The binder, an antibody Fv, covered a patch of hydrophobic strand residues and a neighbouring acidic loop on its target, a DUF3108 domain-containing protein from the Bacteroidota/Chlorobiota group. All structures and binding outcomes here were predicted by computation, and none was measured.

Target sequence: MLKTIAIILSGFSLILAQQEEQHVWKVVNADNGTKFWYDASSVDTMKADRFNIWILETYQPPKQYEGIDGDVFRAKTLYTINLTTVKYGILKVRYYDLSNKEIFSFDYDKPMPPESIRFPYPITDDSILFYLIKELFGPKGEKLPKIN

Starting design: VH: EVQLQESGPSLVKPSQTLSLTCSVTGDSVSSDRWSWIRKFPGNKLEYMGYIRSDGTLYYHPSLKSRISITRDTSKNQYYLQLNSVTTEDTATYYCARGVGDYWGQGTSVTVSS VL: DIVLTQSPATLSVTPGDSVSLSCRASQSVEFFLHWYQQKSHESPRLLIKYINKRESGIPSRFSGSGSGTDFTLSINSVETEDFGMYFCQQVFEAPITFGGGTKLEIK

Numbering ran sequentially along each chain. HC and LC mark the binder's heavy and light chains, and residues without a chain label belong to the target. At the start, HC R33 formed salt bridges with target E66 and D69, HC Y50 hydrogen-bonded to E66, and LC V91 and LC F92 paired with that loop's backbone. LC F31 and LC Y50 lay against the strands.

Trial 1 introduced LC E30L and LC Y50F. The glutamate had grazed Y65 and Y95, while the tyrosine had rested on F104 and F106 and hydrogen-bonded to the G67 backbone. The variant scored above the starting design and became the incumbent. LC L30 brushed Y121, and LC F50 kept the aromatic packing without the hydrogen bond. That bond seemed dispensable, and removing a charge beside hydrophobic surface may have helped.

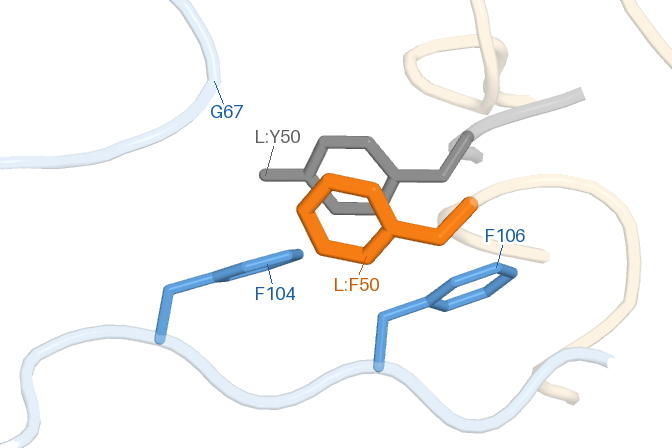
LC Y50F beside target G67, F104 and F106, with the old side chain gray, the new one orange and target residues blue. In every panel, a dashed line is a polar contact in that particular model; some don't hold up in repeat predictions, and the text doesn't count them.

Trial 2 paired LC F32L with LC F92L. Both phenylalanines had contacted Y65, with LC F32 also reaching I68 and LC F92 bonding backbone to backbone with E66. Predicted affinity was lower, and the incumbent stayed. The leucines kept the same partners, so the contacts did not explain the loss, although a smaller side chain may have filled either site less well.

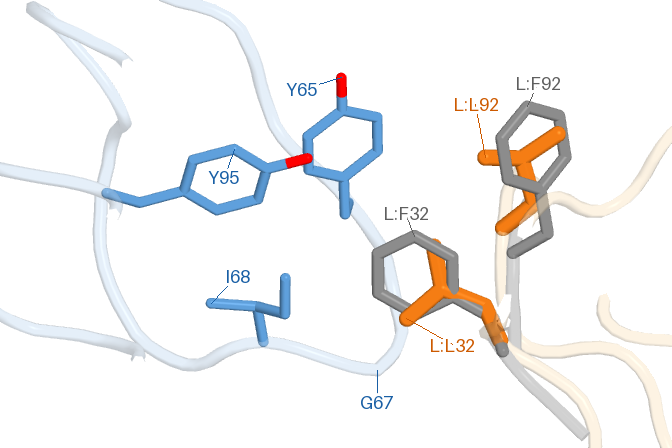
LC F32L and LC F92L with target Y65, G67, I68 and Y95.

In trial 3, LC F50Y restored the hydroxyl to the ring lying on F104 and F106, and LC N52F replaced an asparagine that had skimmed F106 and K110. The pair was inferior by the score. The bond to G67 returned, and LC F52 lay against F106 and Y108. These added contacts left the result unexplained; burying the hydroxyl or fitting another ring may have carried a cost.

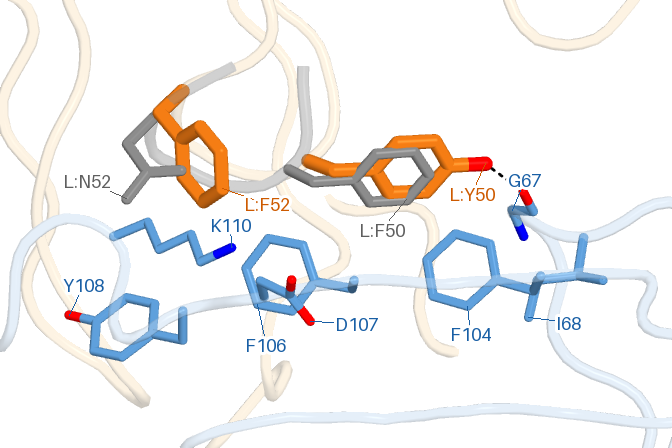
LC F50Y and LC N52F near target G67, F104, F106 and Y108.

Trial 4 combined HC R52Y with LC F32L. The arginine had only glanced D69, whereas the phenylalanine had sat against Y65 and I68. The predicted loss was large, and the complex could not be modelled reliably. LC F32L had now appeared in two losses, and the greater severity here suggested that exchanging a positive charge for a ring near the acidic loop added to the damage.

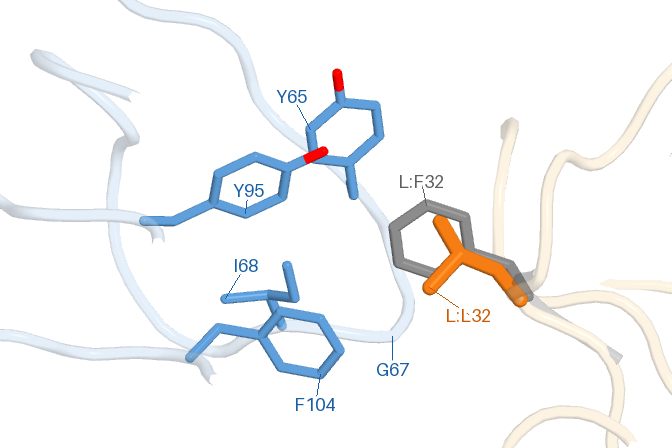
LC F32L, overlaid on the earlier pose, with target Y65, G67, I68, Y95 and F104.

Trial 5 tested LC L30Y, at the fringe of Y121, and LC I96E, where the isoleucine had pressed against E66. The variant scored far below the incumbent. With no dependable binding geometry, new contacts could not be assigned. Repulsion between the introduced glutamate and target E66 was a plausible cause, though the bulkier tyrosine could have contributed.

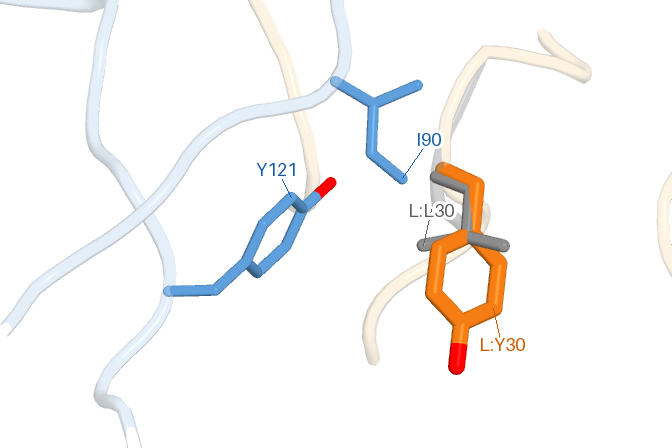
LC L30Y, placed on the earlier pose, near target I90 and Y121.

Trial 6 made HC V99E and LC L30N, replacing residues in faint contact with E66 and Y121, respectively. The modelled interface deteriorated sharply. HC E99 grazed G67, LC N30 found no lasting partner, and HC R33 lost its salt bridge to E66. The added carboxylate may have repelled the acidic loop or competed for the arginine.

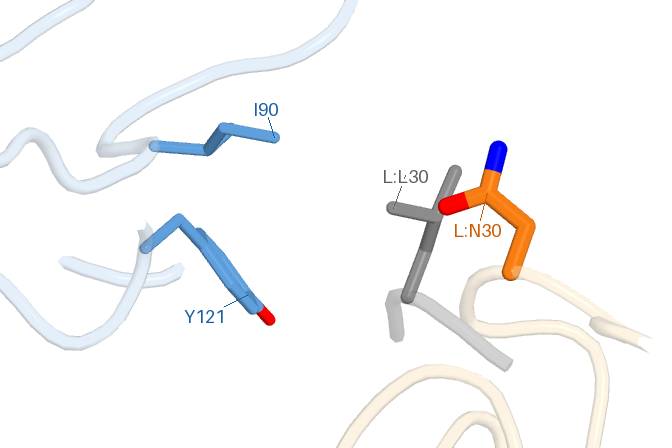
LC L30N with target I90 and Y121.

Trial 7 brought together HC R52S, at the margin of D69, and LC F92R, where the old residue had leaned on Y65 and bonded to the E66 backbone. Predicted affinity was much lower, and the binder's placement became uncertain. A charged side chain probably suited Y65 less than a hydrophobic one, while the serine removed a positive charge near D69.

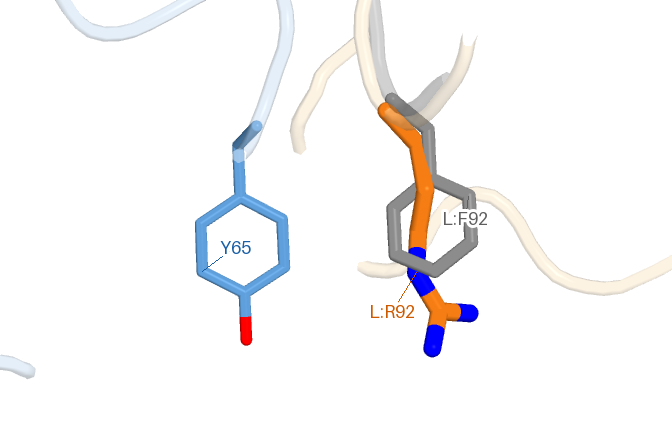
LC F92R, superimposed on the earlier pose, beside target Y65.

Trial 8 changed two neighbours through LC F50L and LC I51F. The phenylalanine had covered F104 and F106, and the isoleucine had met Y108. The result was far inferior by the score, with no trustworthy model of the complex. Shifting bulk between adjacent positions may have spoiled the fit of CDR-L2 against the strand, but neither mutation could be blamed alone.

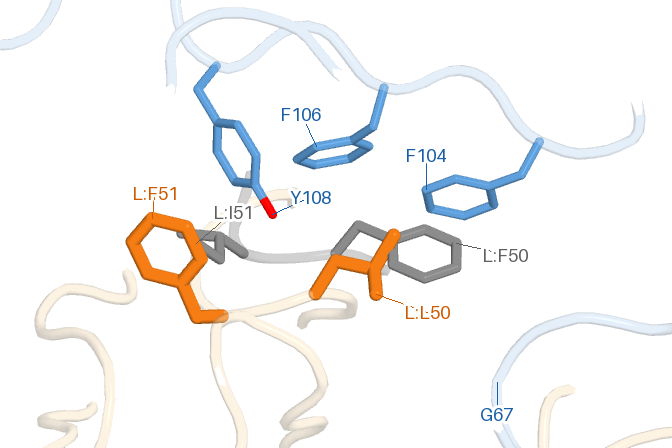
LC F50L and LC I51F with target G67, F104, F106 and Y108.

Trial 9 joined HC D54S to LC K53E. The aspartate had lacked a consistent partner, while the lysine had lain along F106 and hydrogen-bonded to the D107 backbone. A large predicted loss followed, and no reliable pose emerged. The charge reversal was the likelier cause, since glutamate could not replace lysine as a hydrogen-bond donor and put an acid near D107.

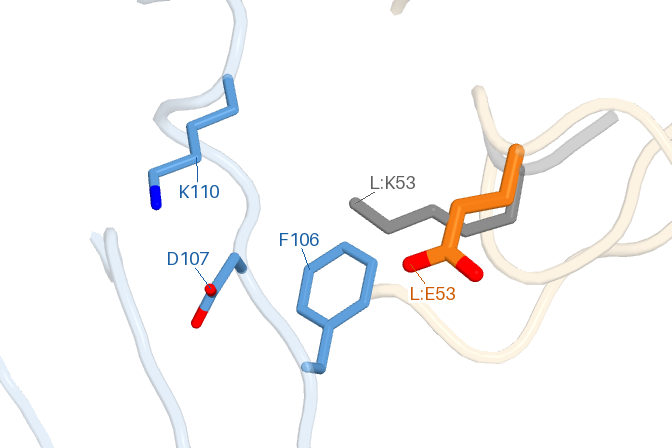
LC K53E, overlaid on the earlier pose, near target F106, D107 and K110.

In trial 10, LC I51L altered the residue against Y108, and LC F92P altered the one touching Y65 and bonded to the E66 backbone. The variant scored far below the incumbent and could not be placed with confidence. Proline, lacking an amide hydrogen, may have broken the backbone pairing with the acidic loop, although the leucine's share was unknown.

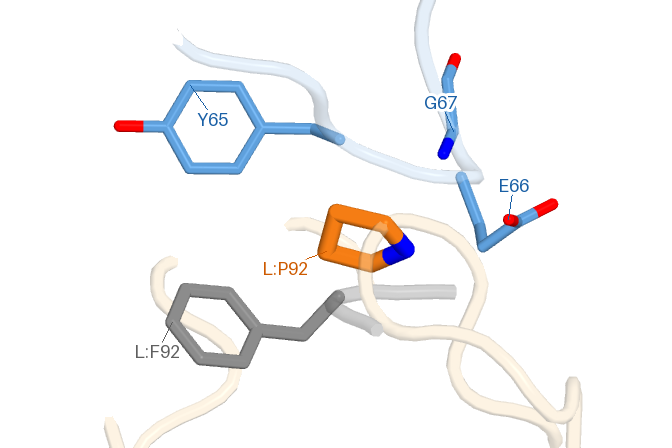
LC F92P, set on the earlier pose, with target Y65, E66 and G67.

Trial 11 applied HC R33F and LC V91T. The arginine had bridged E66 and D69 and bonded to the E66 backbone; the valine had nestled against E66 and G67, pairing with their backbone. Predicted affinity was far lower, and the new contacts were unresolved. Phenylalanine could supply none of the arginine's polar bonds, and threonine put a hydroxyl at a packing site, so both may have loosened the hold on the loop.

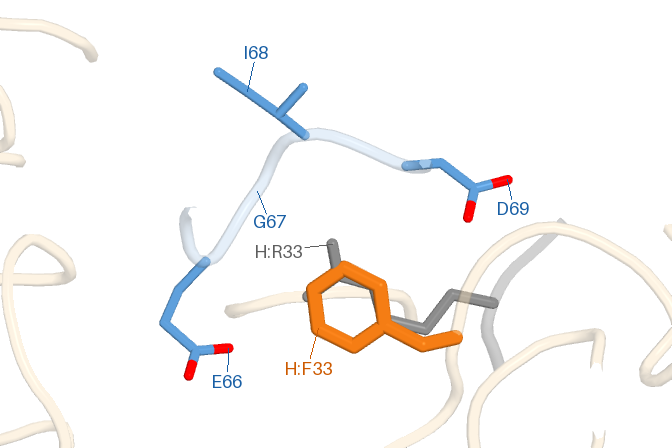
HC R33F beside target E66, G67, I68 and D69.

Trial 12 introduced LC F31L and LC V91H. The ring had spanned V93, Y95, F104 and F106, and the valine had fitted against E66 and G67. The predicted loss was large, leaving no dependable arrangement of the chains. Leucine probably covered less of the strands, and histidine may have crowded the loop.

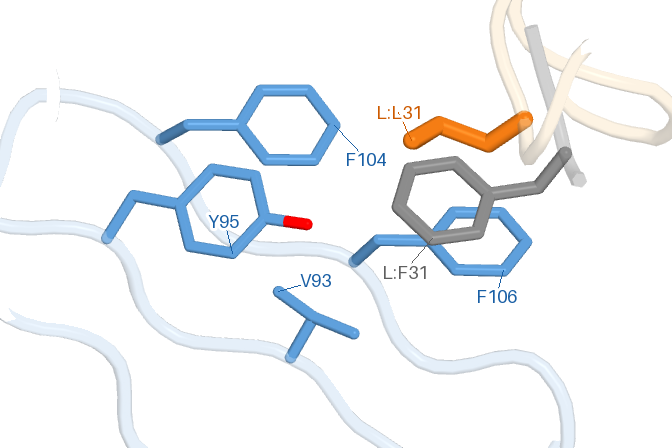
LC F31L, laid over the earlier pose, with target V93, Y95, F104 and F106.

Trial 13 combined LC F50N, at the ring on F104 and F106, with LC F92I, at the ring on Y65. The modelled interface improved, and both mutations entered the incumbent. LC N50 contacted only F104, while LC I92 retained Y65 and the backbone bond to E66. Elsewhere, HC R52 gained a salt bridge to D69, HC Y50 settled against E66 and LC F31 reached I90, although packing was lost between LC K53 and F106 and between LC V91 and E66. The smaller side chains may together have let the binder reseat more favorably.

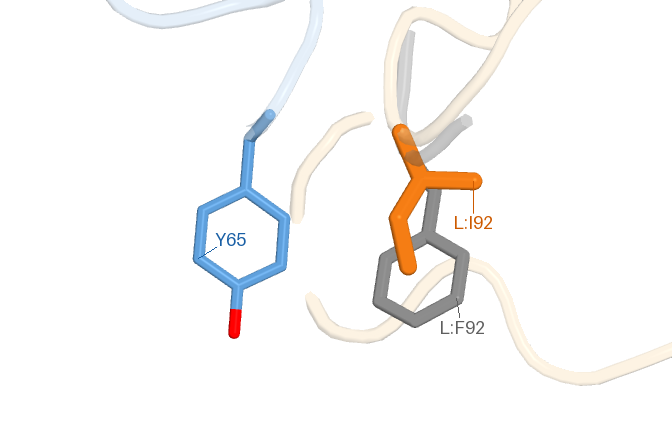
LC F92I next to target Y65.

Trial 14 tested HC Y50H and LC L30V. The tyrosine had both packed against E66 and hydrogen-bonded to it, and the leucine had skimmed Y65 and Y121. The score was essentially unchanged, so the incumbent was retained. HC H50 only grazed E66, and LC V30 lightly met I90 and Y121. A new salt bridge from HC R52 to E66 may have offset the missing tyrosine contacts.

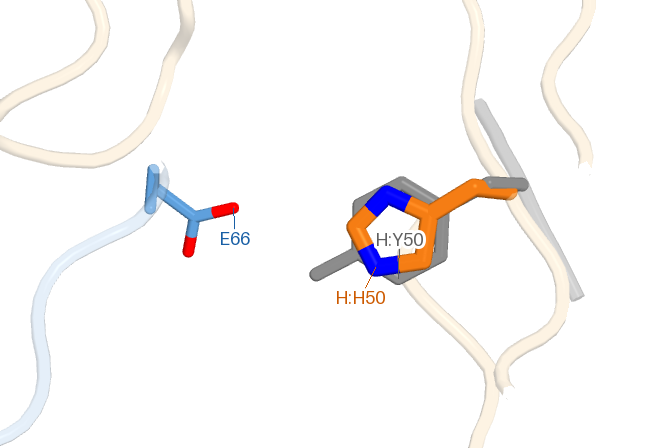
HC Y50H beside target E66.

Trial 15 paired HC Y50N, at the tyrosine bonded to E66, with LC F31L, at the ring lying across I90, V93, Y95, F104 and F106. The variant was far inferior by the score. HC N50 made no stable contact, and LC L31 reached only V93 and Y108. LC I51 left F106, and the hydrogen bonds from LC N52 to D107 and LC G66 to Y108 disappeared. A salt bridge from HC R52 to E66 and renewed packing by LC K53 and LC V91 did not compensate. Reduced strand coverage seemed the likeliest cause, in line with trial 12, though LC F31L was never tested alone.

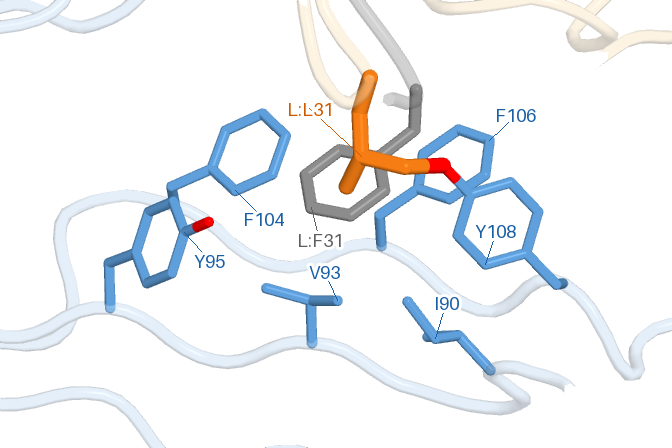
LC F31L among target I90, V93, Y95, F104, F106 and Y108.

Trial 16 made LC S28P and LC F31Y. The serine had brushed Y121, and the phenylalanine had covered I90, V93, Y95, F104 and F106. The pair gave a predicted gain and became the incumbent. LC Y31 kept that packing and added a hydrogen bond to Y95, while LC P28 remained at the edge of Y121. LC F32 gained contact with G67, and LC G68 lost its backbone bond to Y121. The hydroxyl offered a plausible explanation, but proline may also have steadied CDR-L1.

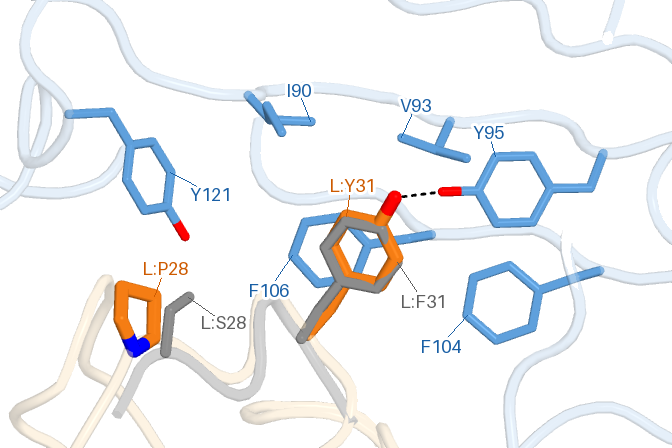
LC F31Y and LC S28P with target I90, V93, Y95, F104, F106 and Y121.

The design from trial 16 was the best overall, scoring far above the start with a confidently predicted interface. Its net mutations were LC S28P, LC E30L, LC F31Y, LC Y50N and LC F92I.

Final design: VH: EVQLQESGPSLVKPSQTLSLTCSVTGDSVSSDRWSWIRKFPGNKLEYMGYIRSDGTLYYHPSLKSRISITRDTSKNQYYLQLNSVTTEDTATYYCARGVGDYWGQGTSVTVSS VL: DIVLTQSPATLSVTPGDSVSLSCRASQPVLYFLHWYQQKSHESPRLLIKNINKRESGIPSRFSGSGSGTDFTLSINSVETEDFGMYFCQQVIEAPITFGGGTKLEIK

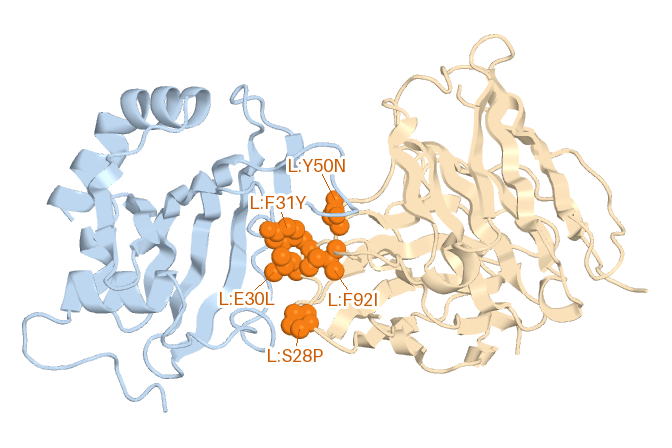
The whole final complex, with the target pale blue, the binder pale orange and side chains that differ from the start as orange spheres.

The predictions favored a binder that held both the strands and the acidic loop. On the strands, they favored an aromatic ring at LC 31, with tyrosine covering I90, V93, Y95, F104 and F106 and bonding to Y95. LC 50 needed no ring, as asparagine served alongside LC I92, and the best design retained LC I51, LC N52 and LC K53. At the loop, the predictions favored arginine at HC 33 for E66 and D69, supported by HC R52 and by tyrosine, or possibly histidine, at HC 50. They also favored LC F32 against Y65 and I68, and branched hydrophobic residues at LC 91, LC 92 and LC 96, with the backbone pairing to E66 and G67 intact.

The changes to avoid, judging by the predicted losses, were new acids near E66 or D107, removal of the loop-facing arginines, leucine at LC 31 or LC 32, added bulk at LC 51 or LC 52, polar residues at LC 91, and proline or arginine at LC 92. Because every trial changed two residues, each single-position preference remained an inference.